User: What is the target?

Model: It is bacterial peptide methionine sulfoxide reductase MsrB, an enzyme that repairs oxidized methionine in proteins.

User: Here is the target sequence: MKKIDKPDEYWQEHLTDEQYHICRLRGTELPFSGTLLHHRESGNYLCTCCKTPLFSHQNKYDSGCGWPSFDAPLSADVIRYLPDDSHGMQRTEIRCAACDSHLGHVFEDGPAATTGERYCVNSVSLYFRGDSVS

And here is the starting design, a 93-residue helical minibinder: DIFKLLERLQERLRKFRDEFLEFLSSPLTRETIERFRERRRKMKDEFEKAIEELEKQVKTKKERHAFERFKALFFAMFEYAKWKLRKLARRLQ

Modelled complex:
């Protein structure tokens, strides 16, 4: 996978203020308000910043946590994992491995029937691309 | 019971979220923005005190999980509101 290394000015110019705040400055979207929270169409969820495919609709599930949730990414190679101890919590931050866009966090309280993992991702960090064949 | 306390806190957080969204749909002036920024600070302090007390009561892994989920909702809500209110205040300067 090819890395994408752009200066902050590029992202400020090519992203909305909200996208920049969340994707580049590690903000979090308002809970229960994201446009993809209840989205169920067949397709893939791409990084808003660089359009790298990150998640499939097949891995999306309703976790009740307030943000889009997935039990796995398309590949371990598309996600970068970092420790995050902000706000007195110990979490694992997830980023797009290609462009370092902030996505959200991963937890071990996902569905036991599948992976046991919950990738909790901001809608703003994702761009949905539906299947083109009907 | 800690789960009942968490349920009450989540309802209060939902009410604050609704209040914030209603505020964003209202006519925005320097005065209304500053009034809401002050309300946000007061509510944040109230939630932080409740979180601090509740943390002392968390004993089991199940309780810890529910508590951490609530904290994530709280921080996300108040950090987003802080960012949005600051952005709005700058537009009126």
């Amino acid at each position: 996978m090819k890395k994408i290394d752009k200066p902050d000015e590029y992202w400020q110019e090519h992203l909305t203020d909200e996208q920049y705040h969340i994707c580049r400055l590690r903000g979090t979207e308002l809970p229960f308000s994201g446009t993809l929270l209840h989205h169920r169409e067949s397709g893939n969820y791409l990084c808003t910043c660089c359009k790298t495919p990150l998640f499939s609709h097949q891995n999306k599930y309703d976790s009740g946590c307030g943000w889009p949730s997935f039990d796995a990414p398309l590949s371990a190679d598309v996600i970068r994992y970092l420790p995050d101890d902000s706000h007195g919590m110990q979490r694992t931050e997830i980023r797009c491995a290609a462009c370092d866009s902030h996505l959200g966090h991963v937890f071990e309280d996902g569905p036991a029937a599948t992976t046991g993992e919950r990738y909790c991702v901001n809608s703003v960090s994702l761009y949905f691309r539906g299947d083109s064949v009907s | 019971d800690i789960f009942k306390l968490l349920e009450r806190l989540q309802e209060r957080l939902r009410k604050f979220r609704d209040e914030f969204l209603e505020f964003l749909s209202s006519p925005l002036t320097r005065e209304t923005i500053e009034r809401f920024r002050e309300r946000r600070r007061k509510m944040k302090d109230e939630f932080e005190k409740a979180i601090e007390e509740l943390e002392k009561q968390v004993k089991t892994k199940k309780e810890r999980h529910a508590f951490e989920r609530f904290k994530a909702l709280f921080f996300a809500m108040f950090e987003y509101a802080k960012w949005k209110l600051r952005k709005l205040a700058r537009r009126l300067q």

Where does it sit?

Model: The site is mostly loops, including the target's Thr28 to Phe32, Ser63, Trp67, His87 to Met89 and Asp109, bordered by helical Asp17, Glu18 and His21 and the strand residues Arg91 and Arg118. The binder faces it with helix 3 and part of helix 1. Every structure and binding outcome here is computed, not measured.

User: Suppose we introduce R91K in the binder. What happens to binding?

Model: Predicted binding stays put. The binder's Arg91, late in helix 3, only grazes the target's Asp17, and lysine keeps the charge but finds no steady partner. There seems little to lose, and Arg91 stays.

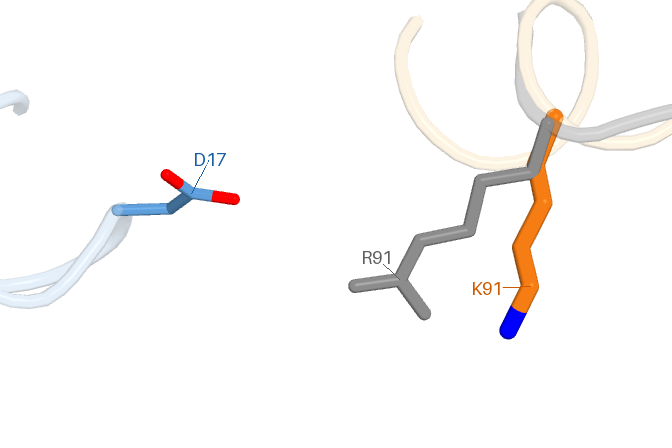
R91K beside the target's Asp17, with the old side chain gray, the new one orange and target residues blue. Throughout, dashed lines are the polar contacts of just the one model drawn; the text counts only contacts that most of the models share.

User: Does R91H improve binding?

Model: No, it is predicted to be roughly neutral. The shorter, mostly uncharged histidine makes no lasting contact either, suggesting that this position contributes little in the starting design.

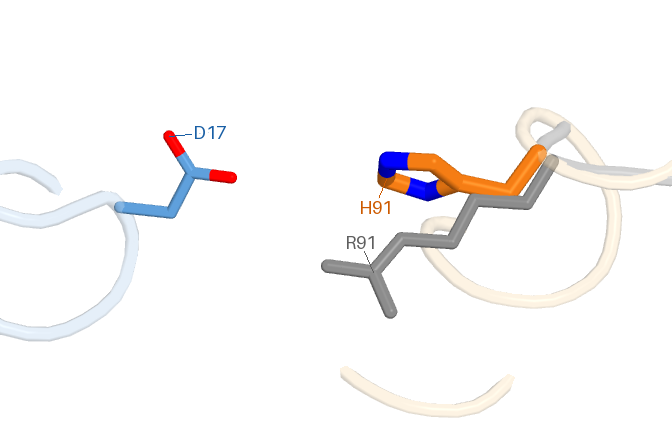
R91H beside the target's Asp17.

User: With W83N, would the binder hold the target more firmly?

Model: No, far less firmly in the prediction. The binder's Trp83, in helix 3, lies against the target's Glu18 and His21 and hydrogen-bonds to His21. With asparagine there is no reliable placement of the binder. A small amide probably cannot replace the broad indole surface.

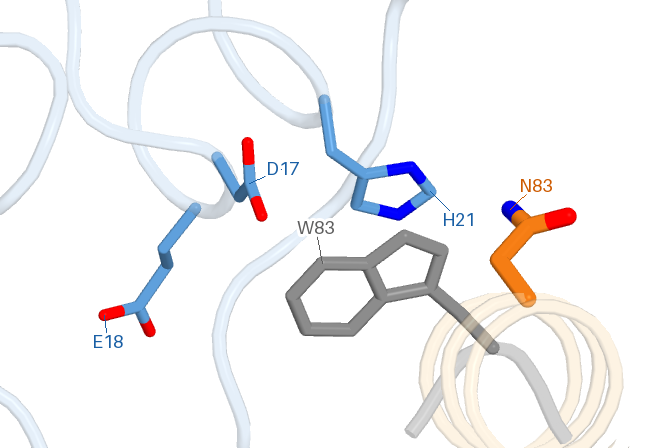
W83N with the target's Asp17, Glu18 and His21.

User: What happens if F75L and Y80E go in together?

Model: Predicted binding drops sharply. In helix 3, Phe75 covers the target's His87 and Met89, whereas leucine reaches only His87. The binder's Tyr80 hydrogen-bonds to the target's Glu18 and rests on Glu29 and Leu30. Glutamate keeps Leu30 and bonds to the target's His21, but puts a negative charge near Glu18. Repulsion and lost aromatic surface are both plausible causes.

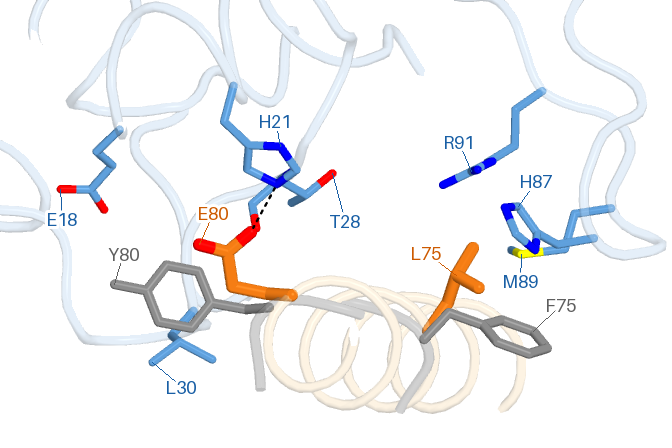
F75L and Y80E with target residues including Glu18, His21, Leu30, His87 and Met89.

User: Do E68N and A72Y improve binding?

Model: No, they make predicted binding worse. Both are in helix 3, where position 68 just brushes the target's Met89 before and after. Ala72 has only glancing contacts, while tyrosine presses against the target's Met89, Arg91 and Phe107. The binder's Ala76 loses the target's Pro31, so the ring may nudge the helix, though neither mutation can be singled out.

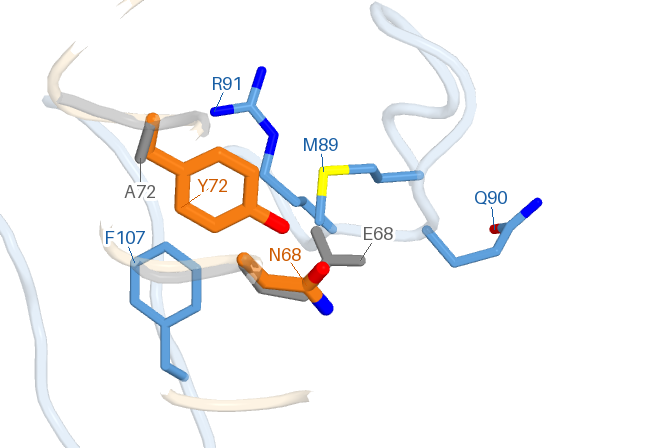
E68N and A72Y near the target's Met89, Arg91 and Phe107.

User: Would R17Q give a firmer hold?

Model: Yes, the modelled hold is firmer. The binder's Arg17, in helix 1, hydrogen-bonds to the backbone of the target's Pro31 and Phe32. Glutamine keeps the Pro31 bond and settles against Leu30 and Pro31. A shorter, neutral side chain may suit this greasy patch better, even though the binder's Leu21, Ala76 and Met77 give up contacts there. This variant becomes the current lead.

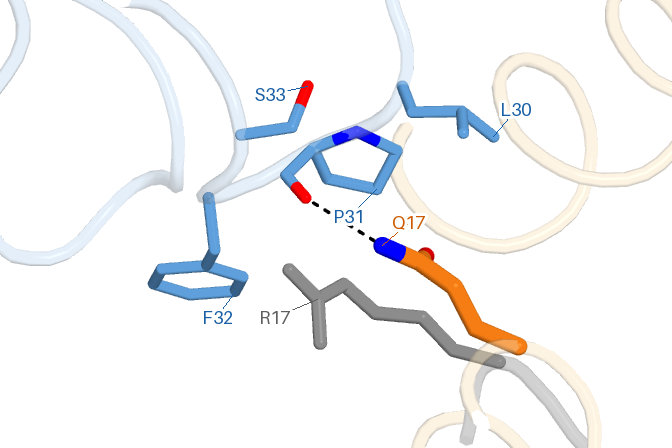
R17Q against the target's Leu30, Pro31 and Phe32.

User: Suppose that lead takes Q17R and R69M. What happens?

Model: Predicted binding falls steeply. The binder's Arg17 regains its earlier backbone bonds, but this undoes a favorable mutation. Its Arg69, in helix 3, hydrogen-bonds to the backbone of the target's Ser63, forms a salt bridge with Asp109 and lies against Arg118. Methionine trades all that for contact with the target's Cys65. Both changes may contribute.

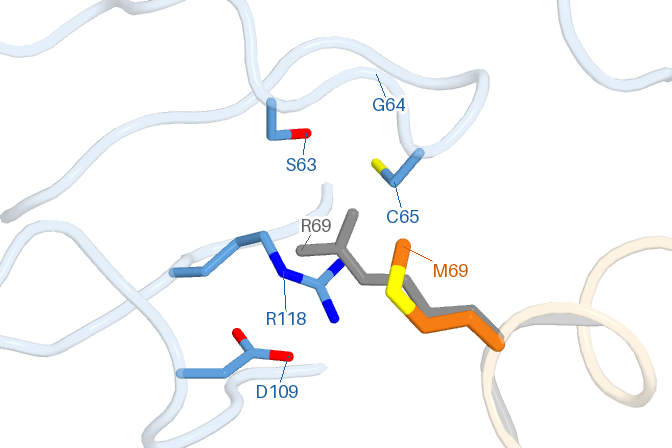
R69M among the target's Ser63, Cys65, Asp109 and Arg118.

User: Do H65I and K87L improve binding?

Model: Yes, according to the prediction. In helix 3, Ile65 still touches the target's Asp109, without histidine's hydrogen bond. Leu87 still touches the target's Asp17, without lysine's salt bridge, and the binder's Arg91 now pairs with that aspartate. Exposed polar bonds compete with water, so giving them up may cost little, but the contacts do not reveal which mutation helps. Both join Gln17 in the current lead.

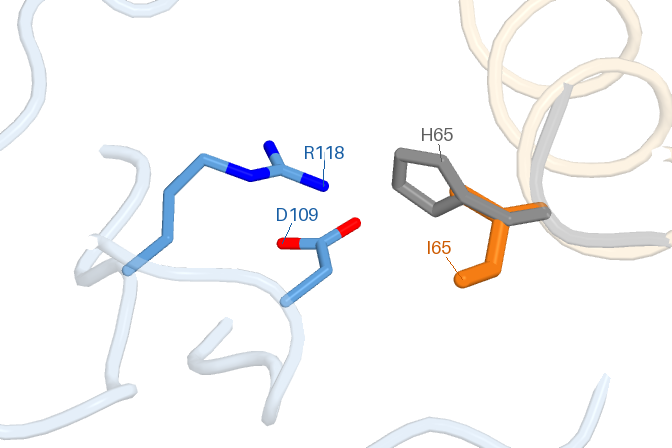
H65I near the target's Asp109 and Arg118.

User: With F75Y and A76Y, would the binder hold on more firmly?

Model: No, it is expected to hold far less firmly. Tyr75 gains a hydrogen bond to the target's His87 but loses Met89. Tyr76 keeps alanine's contacts with the target's Thr28 and Trp67 and bonds to the target's Arg91. Meanwhile the binder's Gln17, Ile65 and Glu79 lose packing, hinting that the added bulk shifts the whole interface.

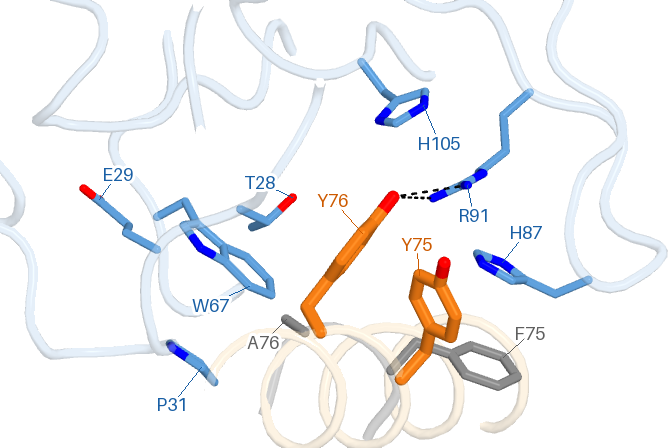
F75Y and A76Y with target residues including Thr28, Trp67, His87 and Arg91.

User: What happens to binding with E79L and W83L?

Model: It is predicted to decrease greatly. In the current lead, Glu79 of helix 3 leans on the target's His87, and Trp83 spans the target's Asp17, Glu18 and His21. The variant has no dependable modelled position. Given W83N, losing the indole is the likelier cause, though E79L may add to it.

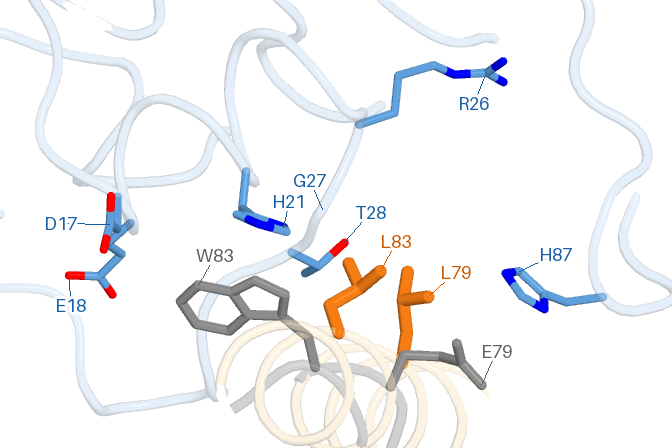
E79L and W83L with target residues including Asp17, Glu18, His21 and His87.

User: Do F75H and W83L improve binding?

Model: No, predicted binding is much worse. His75 preserves contact with the target's His87 and Met89 and adds a backbone hydrogen bond to the former. Leu83 reaches only the target's His21, and the binder's Tyr80 loses the target's Glu18. Leucine appears too small to stand in for tryptophan, although F75H could share the blame.

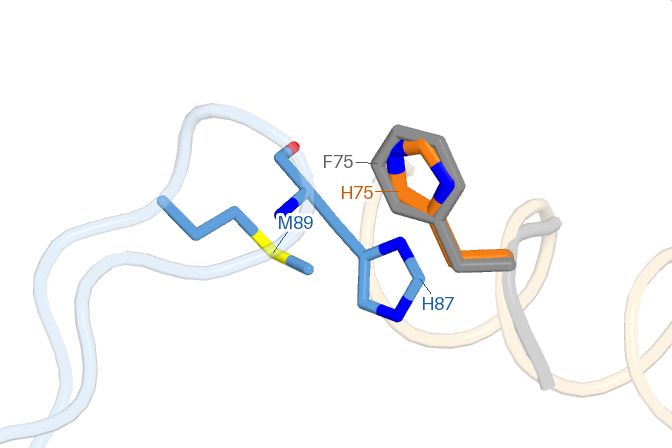
F75H beside the target's His87 and Met89.

User: Would R69M alone give a firmer hold?

Model: No, a weaker one is predicted. Methionine again touches the target's Cys65 and gives up Ser63, Asp109 and Arg118. With the mutation isolated, arginine's salt bridge and backbone bond appear to outweigh any repulsion from the target's Arg118.

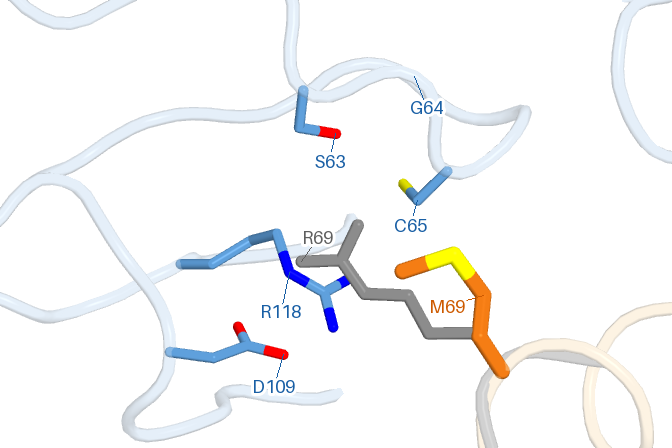
R69M with the target's Ser63, Cys65, Asp109 and Arg118.

User: Suppose we introduce Q17R and K71L. What happens?

Model: Predicted binding hardly moves, and the current lead stands. Arg17 touches the target's Leu30 and bonds to the Pro31 and Phe32 backbone. In helix 3, leucine rests on the target's Met89 as Lys71 does. It might offset a cost from arginine, or both changes might matter little here.

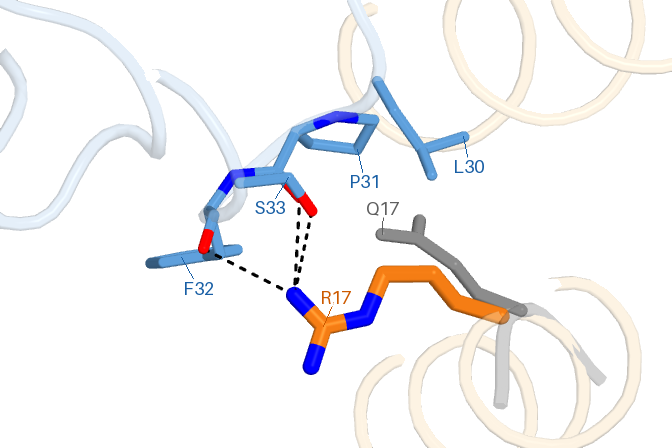
Q17R beside the target's Leu30, Pro31 and Phe32.

User: Do A72M and R91Y improve binding?

Model: No, they are roughly neutral in the prediction. Met72 extends alanine's contact with the target's Trp67 to Met89 and Phe107, while Tyr91 replaces the salt bridge to the target's Asp17 with a hydrogen bond. A flexible side chain seems to fit at 72, but the pair brings no net gain and is not kept.

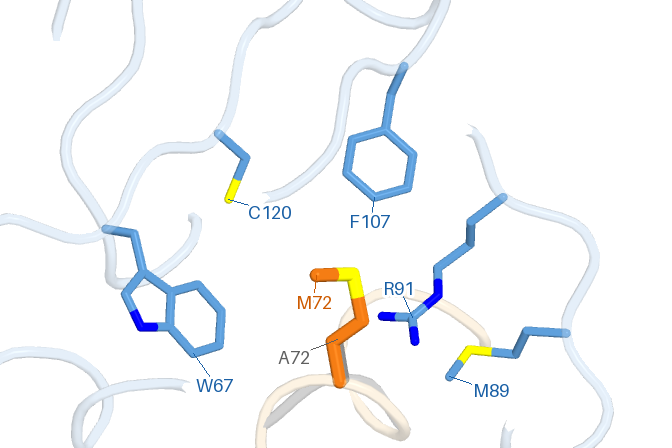
A72M near the target's Trp67, Met89 and Phe107.

User: With Q17F, would the binder hold on more firmly?

Model: No, the computed hold is much weaker. Phenylalanine touches the target's Leu30 but loses Pro31, and its ring cannot hydrogen-bond to the backbone. The binder's Tyr80 also loses the target's Glu18 and Glu29. Both glutamine and arginine offer a donor, which this loop apparently needs.

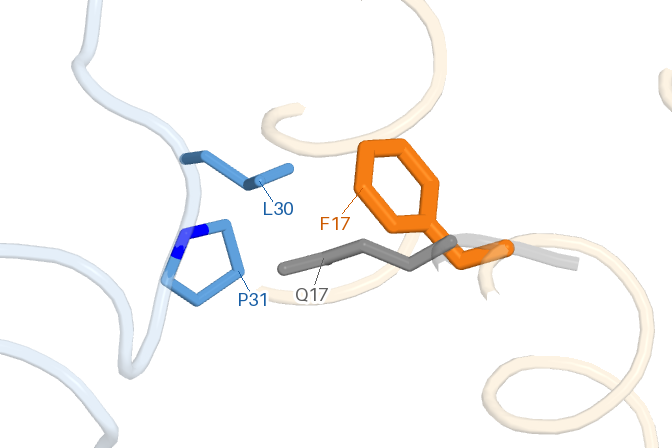
Q17F beside the target's Leu30 and Pro31.

User: What happens to binding with Y80K?

Model: Predicted binding falls a long way. Tyr80 bonds to the target's Glu18 and lies across Glu18, Glu29 and Leu30. Lysine might seem suited to those acids, yet the variant cannot be placed with confidence. With glutamate also faring badly in its paired variant, the ring and its hydroxyl probably matter more than charge.

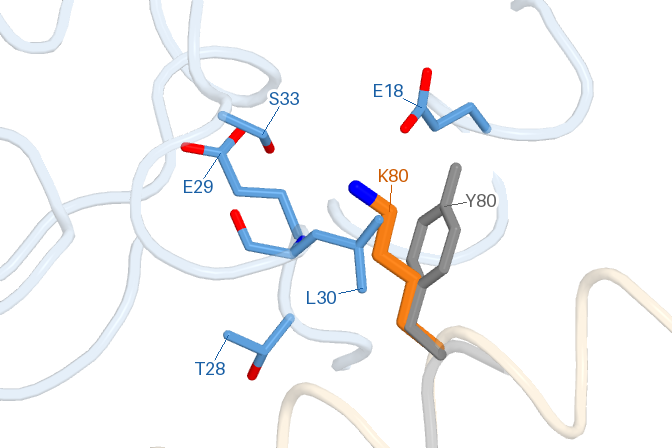
Y80K, laid onto the earlier design's pose, near the target's Glu18, Glu29 and Leu30.

User: Do Q17R and I65L improve binding?

Model: No, they weaken predicted binding. Arg17 keeps the backbone bond to the target's Pro31 but no longer nestles against it, and Leu65 touches the target's Asp109 as isoleucine does. The result fits the earlier preference for glutamine, but the contacts do not settle each mutation's share.

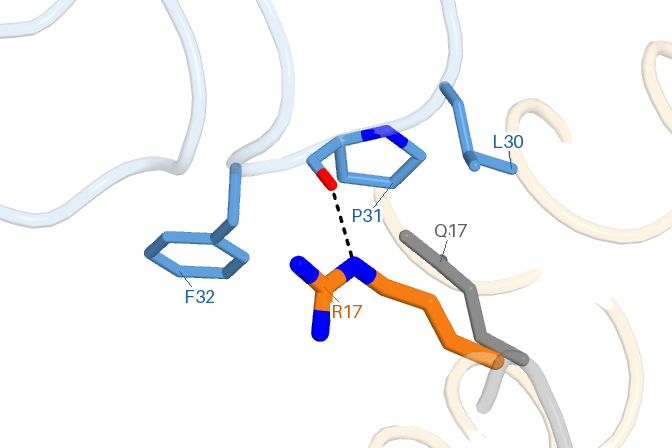
Q17R with the target's Leu30, Pro31 and Phe32.

User: Would A72G give a firmer hold?

Model: No, the predicted hold is about as firm as before. Without alanine's methyl group, the position only skims the target's Trp67 and Met89. That contact seems to be worth little, and Ala72 stays.

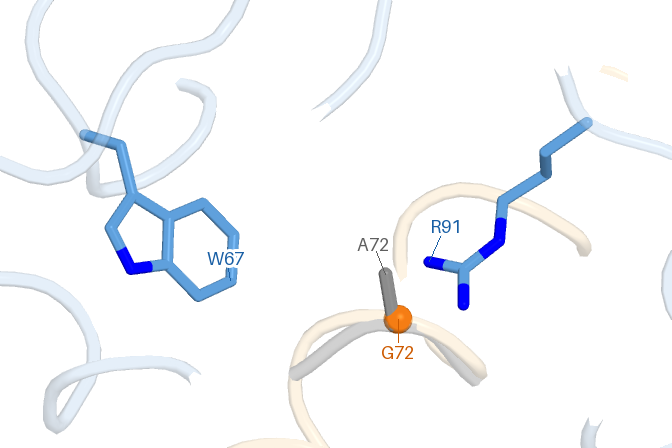
A72G near the target's Trp67 and Arg91.

User: Suppose we introduce E68K and E79D. What happens?

Model: Predicted binding stays level, so neither is kept. Position 68 hardly reaches the target's Met89 with either charge, and Asp79 swaps glutamate's packing on the target's His87 for a hydrogen bond. Both positions seem to tolerate these changes.

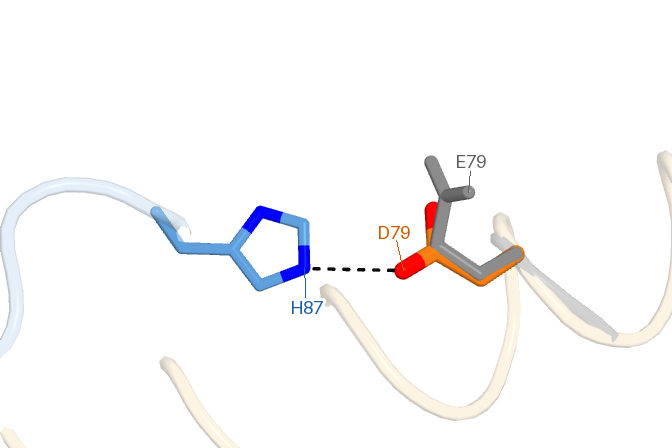
E79D beside the target's His87.

User: Which design comes out best overall?

Model: The one carrying R17Q, H65I and K87L, with a confidently modelled interface and predicted binding far better than at the start. Its sequence is: DIFKLLERLQERLRKFQDEFLEFLSSPLTRETIERFRERRRKMKDEFEKAIEELEKQVKTKKERIAFERFKALFFAMFEYAKWKLRLLARRLQ

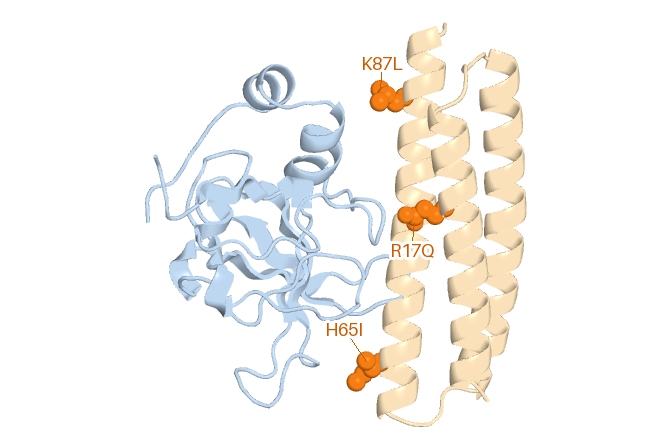
The final complex, with the target pale blue, the binder pale orange and side chains that differ from the start as orange spheres.

User: So what does this target want from a binder?

Model: The predictions favor large aromatics on helix 3: Trp83 over the target's Asp17, Glu18 and His21, and Tyr80 bonded to Glu18 and lying on Glu29 and Leu30. They also favor Arg69, linking the target's Asp109 and Ser63 backbone. On helix 1, they prefer Gln17, a compact donor that fits against the target's Leu30 and Pro31.

The binder's Ile65 and Leu87 are favored as a pair. Phe75, on the target's His87 and Met89, and the small Ala76, on Thr28 and Trp67, look worth keeping, though their replacements come only in combinations. The binder's Leu73 sits on the target's Pro31, Phe32 and Trp67 but is untested. Binder positions 68, 71 and 91 look more forgiving, as do glycine or methionine at 72 and aspartate at 79.

The predictions argue against shrinking Trp83, charging position 80, replacing Arg69 with methionine or putting phenylalanine at 17, and more tentatively against tyrosine at 72 or 76. New contacts do not appear to pay when they come at the expense of the existing fit.